An arginine, long and positively charged, sits in a helix near the C-terminal end of the target, a KTSC domain-containing protein from Paenibacillus. The binder is a nanobody that meets this helix and the short loop after it. All structures and effects on binding described here are computed by a structure prediction model, and none is measured in a laboratory.

Target sequence: MIKSTRYCNLITEGRNTMDHEDRAAIQKIFVKGKARHEIRFAWYKNKNGKYYFQARPLDLTESDLLSVFASALKNEVFSPEFIRDLKNML

Starting nanobody: QVQLVESGGGLVQAGDSLRLSCAASGRDDDVLLLGWFRQALGKEREFVAVIKVILNSTYYTDSVKGRFTISRDNAKNTVYLQMNSLKPEDTAVYYCARQDKPSGYDPDEPEGYDYWGQGTQVTVSS

Predicted complex (target, then binder):
């Protein structure tokens, strides 16, 4: 567990440094009020070398996330190059 | 600043085994793919094997499945190709290759690799 707030526990995360100093993360959280894990897409602003969590992240179950990806693939949201690169990671 | 150096090639007889090594110098972080390709005289460079580093999975061209094994020693920053039951058709210069950045190419496409070794000759006589 990385951090606990009133709303959730942050279990683990993947982060990359964004160009121009902001940071994005995909996080596994445990939502206390729902008693379940969700996936959070979070964004942090860099202000003088310190990162500040930006409010209203997107949180969803893995099932809903797969449903969103399926629709995005069908509607060609992602470039063929992105899809190929993602597949190569798996 | 990354350099790849293959070793372990040589002349062997059909049915023999040989182990190739690919030692990397320079940085060893943010690696996506570690692969082996080969080029026979008068032919185009062809894919042999790859490690997809993030999930540590492997993929092989059909002609070497069950005979060749790709592996990695992270402590030594070295990739190996164990080649068993060698055939004359395996005769080629073997190259190791590394991808550090997403490229839009499949793992069996040479264009997707950022770094290449100079190659080591493997010759399999009848």
């Amino acid at each position: 567990m990385i951090k606990s707030t009133r709303y959730c526990n942050l279990i683990t995360e993947g982060r990359n440094t964004m160009d121009h100093e902001d940071r994005a993360a995909i996080q596994k959280i445990f939502v206390k009020g729902k008693a379940r894990h969700e996936i959070r897409f979070a964004w942090y602003k860099n202000k003088n070398g310190k990162y500040y969590f930006q409010a209203r992240p997107l949180d969803l179950t893995e099932s809903d996330l797969l449903s969103v990806f399926a629709s995005a693939l069908k509607n060609e949201v992602f470039s063929p190059e992105f899809i190929r690169d993602l597949k190569n990671m798996l | 600043q990354v350099q790849l150096v293959e070793s372990g090639g040589g002349l062997v007889q059909a049915g023999d085994s040989l182990r190739l090594s690919c030692a990397a110098s320079g940085r060893d972080d943010d690696v996506l793919l570690l692969g082996w390709f080969r080029q026979a005289l008068g032919k185009e460079r062809e894919f042999v094997a790859v490690i997809k580093v993030i999930l540590n999975s492997t993929y092989y061209t059909d002609s070497v499945k069950g005979r060749f094994t790709i592996s990695r020693d992270n402590a030594k920053n070295t990739v190996y190709l164990q080649m068993n039951s060698l055939k004359p058709e395996d005769t080629a210069v073997y190259y190791c290759a590394r991808q550090d950045k997403p490229s839009g190419y499949d793992p069996d496409e040479p264009e997707g690799y950022d770094y290449w070794g100079q190659g080591t000759q493997v010759t399999v006589s009848s």

Numbering runs sequentially along each chain, without an antibody scheme. The site comprises the target's Glu81, Arg84, Asp85, Lys87, Asn88 and Met89 in the helix and Leu90 in the loop. At the start, the nanobody's CDR3 lies along the helix, forming salt bridges to Arg84 through Asp106 and Glu109, while CDR2 meets Met89 and Leu90. Every change is in the nanobody. Each candidate is built on the best design so far and compared with it, and its changes are dropped unless described as kept.

## Candidate 1: G104K

G104K, in CDR3, is predicted to be deleterious. The backbone of Gly104 hydrogen-bonds to the target's Arg84 and Asp85, and with lysine there the model cannot place the nanobody reliably. So close an approach may leave no room for a side chain.

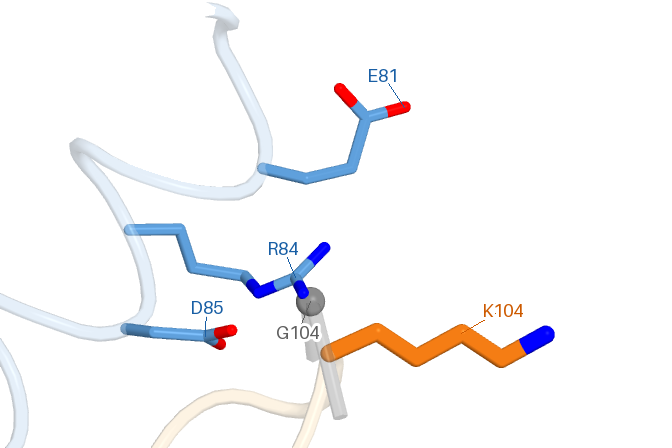
G104K near the target's Glu81, Arg84 and Asp85, with the old side chain gray, the new one orange and target residues blue. The close-ups each come from a single predicted structure, whose polar contacts are dashed; only those that persist from model to model count as bonds in the text.

## Candidate 2: L33A

L33A, in CDR1, is expected to hurt. Leu33 only grazes the target's Asn88, yet alanine leaves the binding arrangement uncertain. That faint contact hardly explains the result; leucine may also support the neighbouring loops.

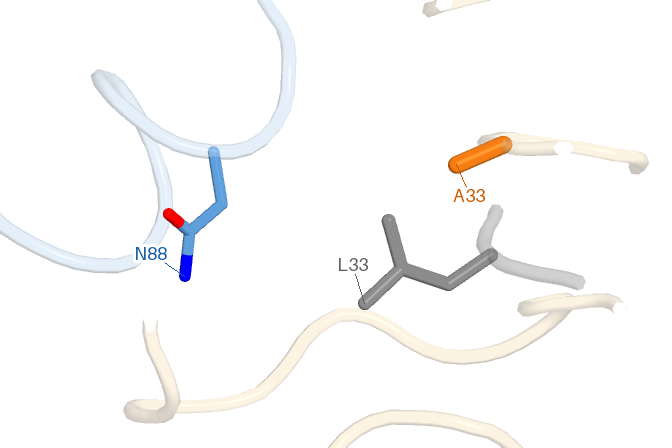
L33A beside the target's Asn88.

## Candidate 3: L33I, I54F, S57N, D106G

With L33I in CDR1, I54F and S57N in CDR2 and D106G in CDR3, the modelled interaction gets weaker. No dependable complex emerges. Phenylalanine adds bulk where Ile54 rests against the target's Met89, and glycine removes a salt bridge to Arg84, but the blame cannot be assigned.

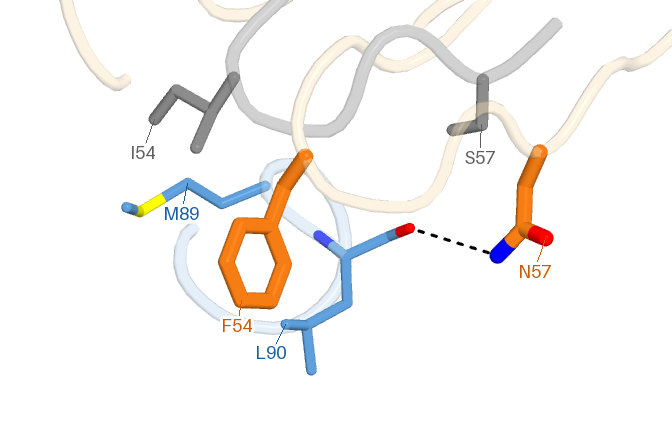
I54F and S57N with the target's Met89 and Leu90.

## Candidate 4: P107Y

P107Y, in CDR3, comes out far ahead in the prediction and is kept. Pro107 lies against the target's Asn88, whereas Tyr107 hydrogen-bonds to it through the backbone. Proline has no amide hydrogen to donate, so its removal may matter more than the new ring. The nanobody's Lys52 also gains a hydrogen bond to the backbone of the target's Lys87, while Asp106 loses its salt bridge.

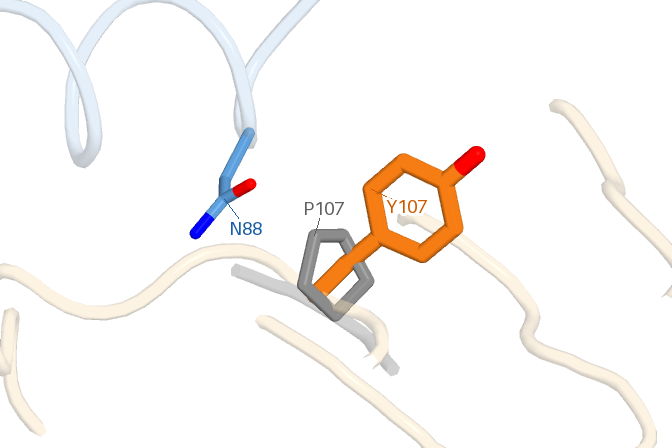
P107Y beside the target's Asn88.

## Candidate 5: K52Y, S103A, G104S, Y105W

K52Y in CDR2, with S103A, G104S and Y105W in CDR3, is predicted to be severely damaging. All the original residues hydrogen-bond to the target helix, and the variant finds no convincing placement. Losing lysine's amino group or crowding position 104 could each contribute.

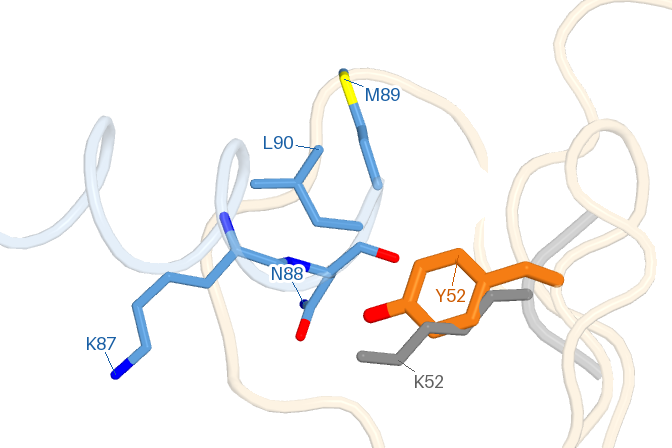
K52Y, laid onto the earlier design's pose, with the target's Lys87, Asn88, Met89 and Leu90.

## Candidate 6: L55I

L55I, in CDR2, comes out behind in the prediction. Both side chains rest against the target's Leu90, so the contacts do not explain the difference. Isoleucine branches closer to the backbone, which may suit this loop less well.

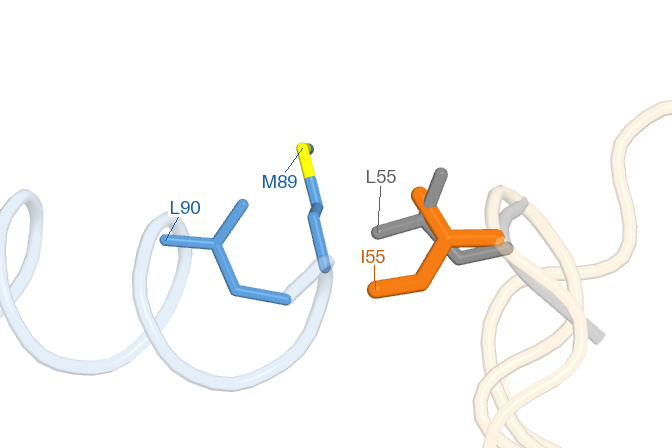
L55I near the target's Met89 and Leu90.

## Candidate 7: Y59H, S103E, D106N, Y107H

Y59H in CDR2, with S103E, D106N and Y107H in CDR3, is predicted to be neutral. Glu103 and His107 preserve the backbone hydrogen bonds to the target's Asp85 and Asn88, as suits contacts made by the main chain. Asn106 still leans on Arg84, His59 still brushes Leu90, and the nanobody's Ser57 gains a hydrogen bond to Leu90's backbone.

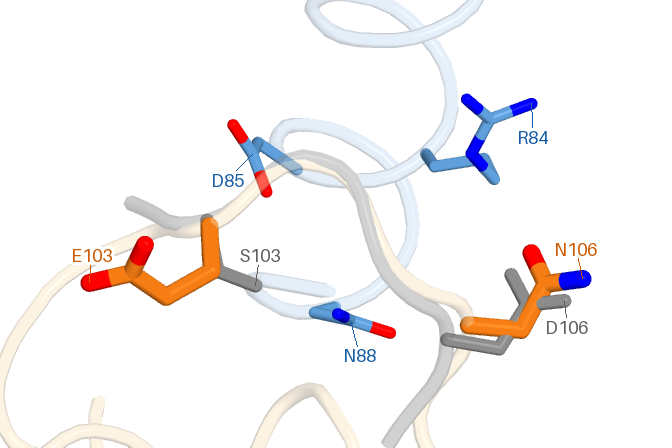
D106N and S103E with the target's Arg84, Asp85 and Asn88.

## Candidate 8: D106L

D106L, in CDR3, is predicted to be beneficial and is kept. Asp106, already without its salt bridge, simply lies against the target's Arg84; leucine reaches Lys87 as well. Arginine and lysine carry their charges on hydrocarbon stems, which probably offer a good surface for a nonpolar partner.

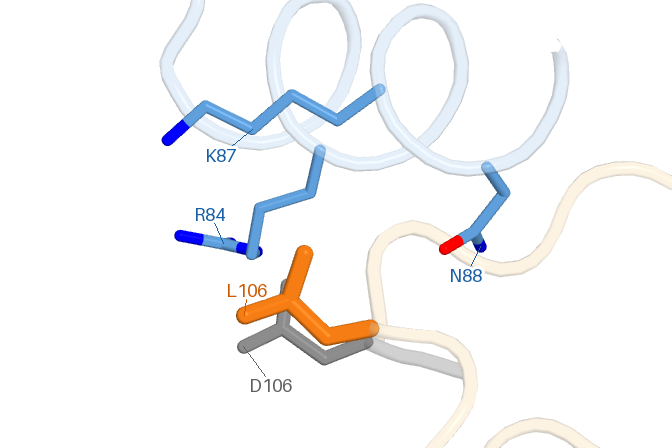
D106L with the target's Arg84, Lys87 and Asn88.

## Candidate 9: Y105E

Y105E, in CDR3, is predicted to be tolerated, with no clear gain. Glutamate makes the same backbone hydrogen bond to the target's Asn88 as tyrosine, suggesting that the aromatic ring contributes little.

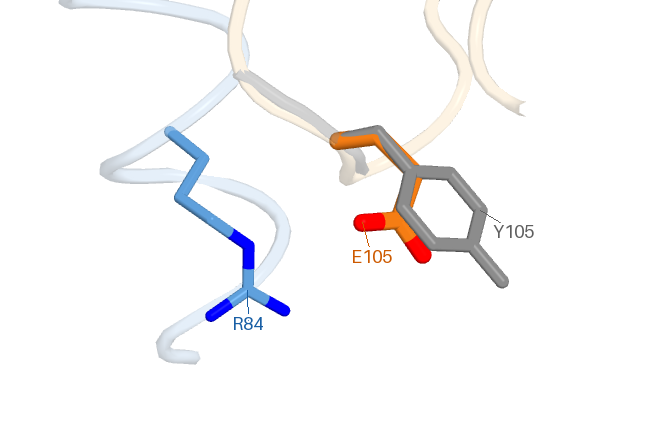
Y105E near the target's Arg84.

## Candidate 10: K52V, Y59F, S103R, G104N

Combining K52V and Y59F in CDR2 with S103R and G104N in CDR3 makes the modelled interaction much weaker. The model no longer settles on a complex. Valine cannot reproduce Lys52's hydrogen bond to the target's Lys87, and asparagine may crowd the helix, though neither change is tested alone.

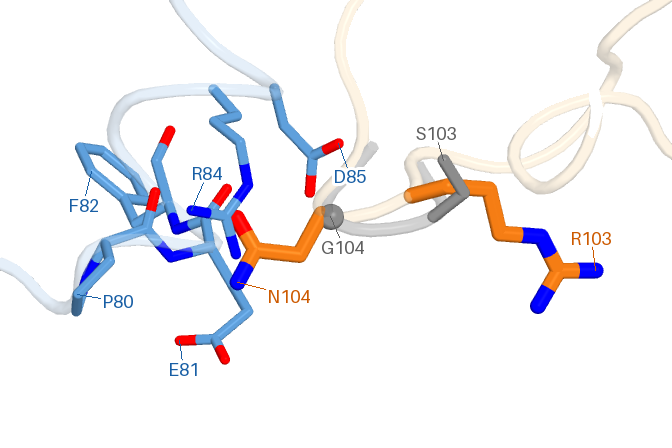
G104N and S103R, laid onto the earlier design's pose, near the target's Glu81, Arg84 and Asp85.

## Candidate 11: L55M

For L55M, in CDR2, the predicted effect is neutral. Methionine takes over leucine's contact with the target's Leu90. Like leucine and unlike isoleucine, it is unbranched at its first side-chain carbon, which may be why it fits.

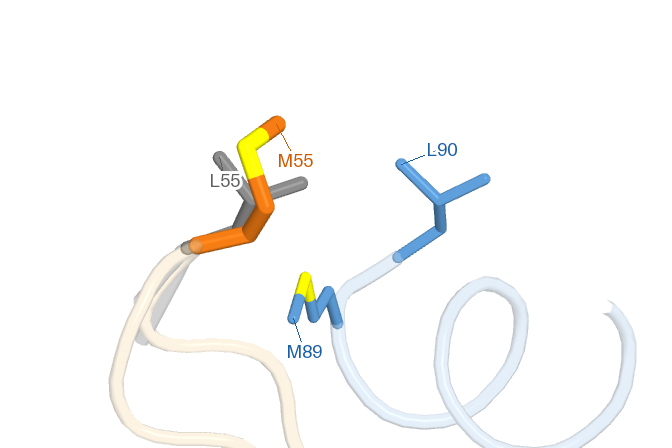
L55M near the target's Met89 and Leu90.

## Candidate 12: K52S, I54M, G104W, Y107M

K52S and I54M in CDR2, with G104W and Y107M in CDR3, are expected to hurt badly. The nanobody's placement becomes unreliable. Tryptophan is hard to accommodate where glycine hugs the target's Arg84 and Asp85, and serine lacks lysine's reach to Lys87; either could be responsible.

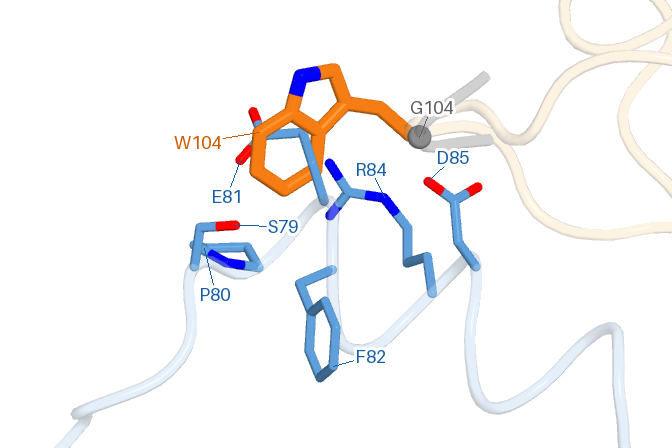
G104W, laid onto the earlier design's pose, near the target's Glu81, Arg84 and Asp85.

## Candidate 13: I54K

I54K, in CDR2, is predicted to be strongly deleterious. Ile54 makes a nonpolar contact with the target's Met89, and lysine yields no trustworthy complex. A charge is probably costly against this hydrophobic side chain.

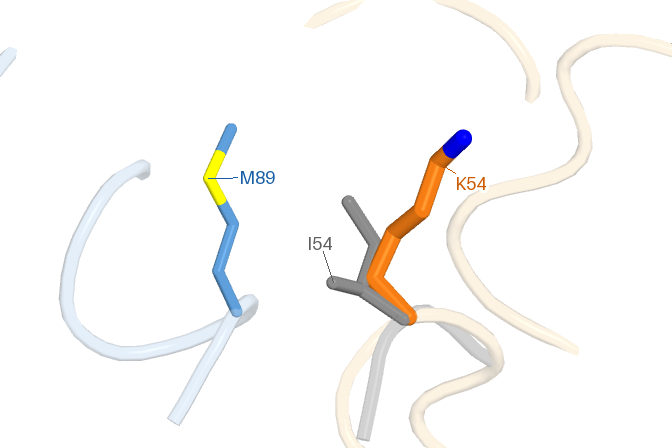
I54K, laid onto the earlier design's pose, beside the target's Met89.

## Candidate 14: L33Y, S103G, Y105W, L106S

L33Y in CDR1, with S103G, Y105W and L106S in CDR3, comes out far behind in the prediction. Tyr33 gains a hydrogen bond to the backbone of the target's Asn88, and Trp105 retains its own bond to that residue. However, Ser106 gives up the contacts with Arg84 and Lys87, and Gly103 bonds to Arg84 instead of Asp85. The nanobody's Lys52 and Gly104 lose their bonds to Lys87 and Arg84, respectively, suggesting a shifted fit.

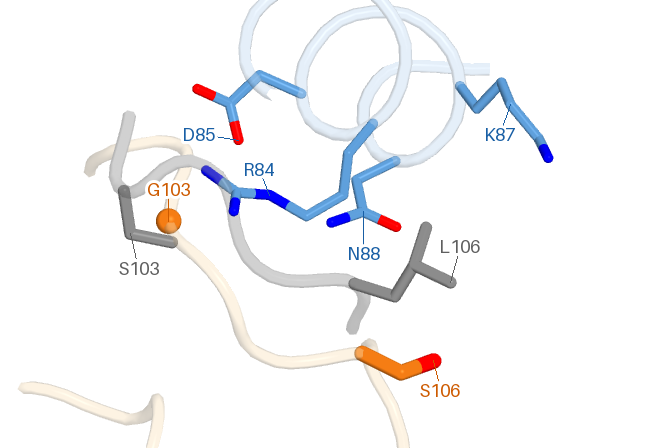
S103G and L106S with the target's Arg84, Asp85, Lys87 and Asn88.

## Candidate 15: Y105H

Y105H, in CDR3, leaves the modelled interaction about as strong as before. The backbone hydrogen bond to the target's Asn88 persists, again pointing to a main-chain role for this position.

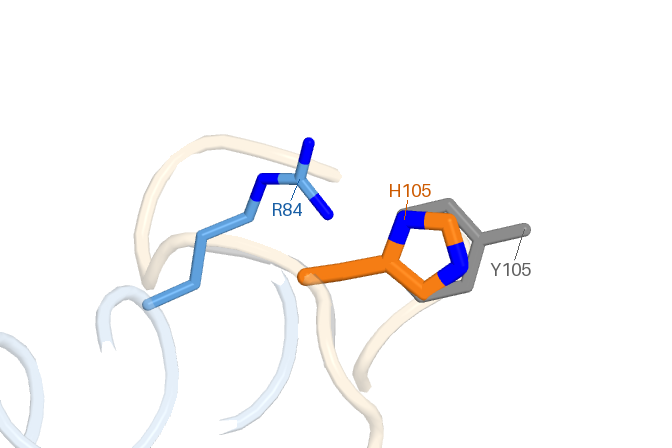
Y105H near the target's Arg84.

## Candidate 16: Y59S, Y105Q, L106H, Y107R

Y59S in CDR2, with Y105Q, L106H and Y107R in CDR3, is predicted to be damaging. Gln105 and Arg107 hold their backbone bonds to the target's Asn88, but His106 only skims Arg84 and Asn88, Ser59 loses touch with Leu90, and the nanobody's Lys52 no longer bonds to Lys87. Losing leucine's nonpolar contact is one plausible cause.

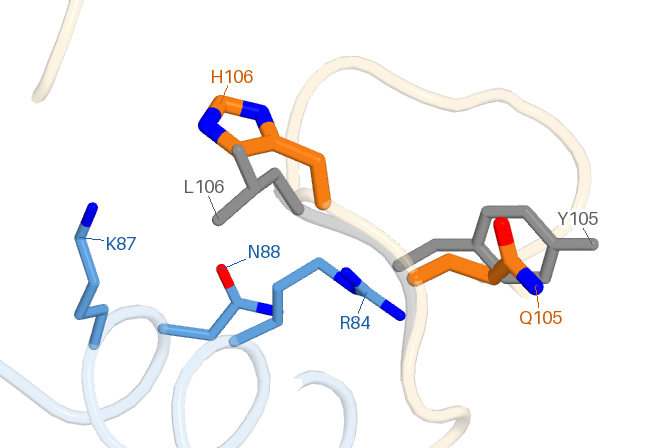
Y105Q and L106H with the target's Arg84, Lys87 and Asn88.

## Candidate 17: P102H, S103A, Y105V, G112A

P102H, S103A, Y105V and G112A, all in CDR3, are together predicted to be advantageous and are kept. His102 extends proline's contact with the target's Asp85 to Met89, and the nanobody's Tyr59 gains a hydrogen bond to Leu90's backbone. Ala103 and Val105 maintain their backbone bonds, while Ala112 makes no lasting contact. The added contacts may explain the gain, but no single change can be credited.

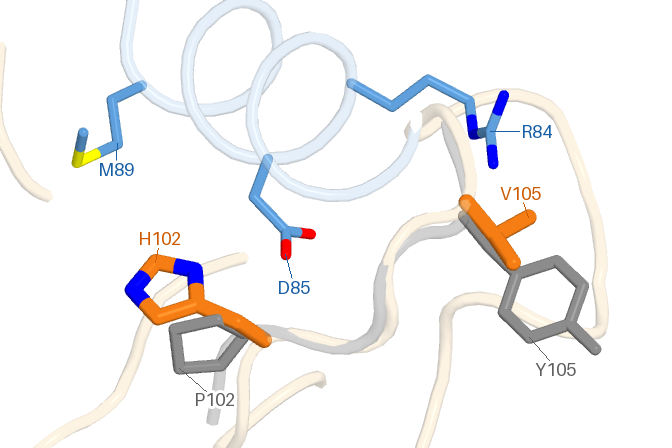
Y105V and P102H with the target's Arg84, Asp85 and Met89.

## Candidate 18: I54L, L55I, H102Y, G104Q

With I54L and L55I in CDR2 and H102Y and G104Q in CDR3, the modelled interaction gets far weaker. No reliable arrangement remains. Both residues contacting the target's Met89 are altered, L55I is already unfavorable alone, and glutamine may crowd position 104, so several causes are possible.

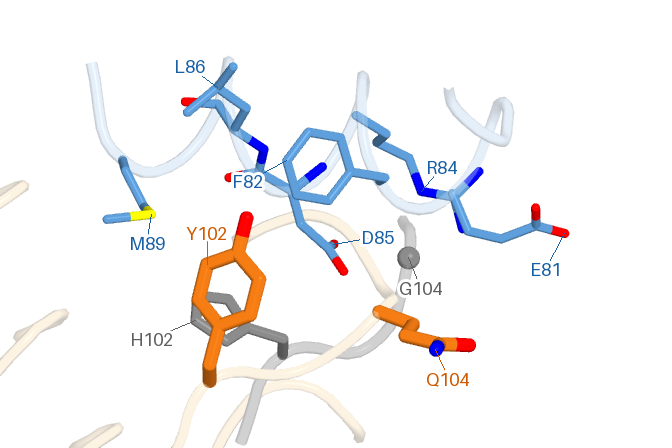
H102Y and G104Q near the target's Arg84, Asp85 and Met89.

## The resulting design

The best design overall is candidate 17, carrying P102H, S103A, Y105V, D106L, P107Y and G112A. It comes out far ahead of the start in the prediction, with moderate confidence in its interface.

Final nanobody: QVQLVESGGGLVQAGDSLRLSCAASGRDDDVLLLGWFRQALGKEREFVAVIKVILNSTYYTDSVKGRFTISRDNAKNTVYLQMNSLKPEDTAVYYCARQDKHAGVLYDEPEAYDYWGQGTQVTVSS

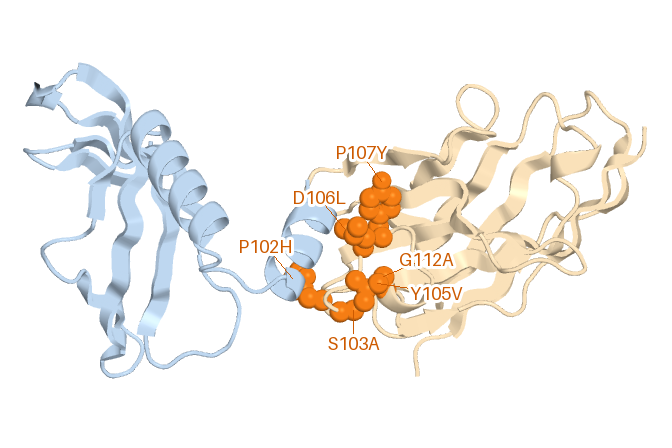
The whole final complex, with the target pale blue, the binder pale orange and side chains that differ from the start as orange spheres.

The predictions favor a CDR3 whose backbone lies close to the target helix, with positions 103 to 105 and 107 hydrogen-bonding to Arg84, Asp85 and Asn88. Glycine is preferred at 104: every candidate replacing it fares worse, though only lysine is tested alone. Position 105 accepts varied side chains, 103 appears fairly permissive, and 107 seems to need a free backbone amide.

Among side-chain contacts, the predictions favor nonpolar Leu106 against the target's Arg84 and Lys87, Ile54 against Met89, leucine or methionine at 55 against Leu90, and Leu33 beside Asn88. Lys52 and Tyr59, which bond to the target backbone, and His102, spanning Asp85 and Met89, belong to the favored arrangement, although their contributions are not isolated. The choices to avoid, as modelled, are a side chain at 104, proline at 107, lysine at 54, isoleucine at 55, alanine at 33 and probably a polar residue at 106.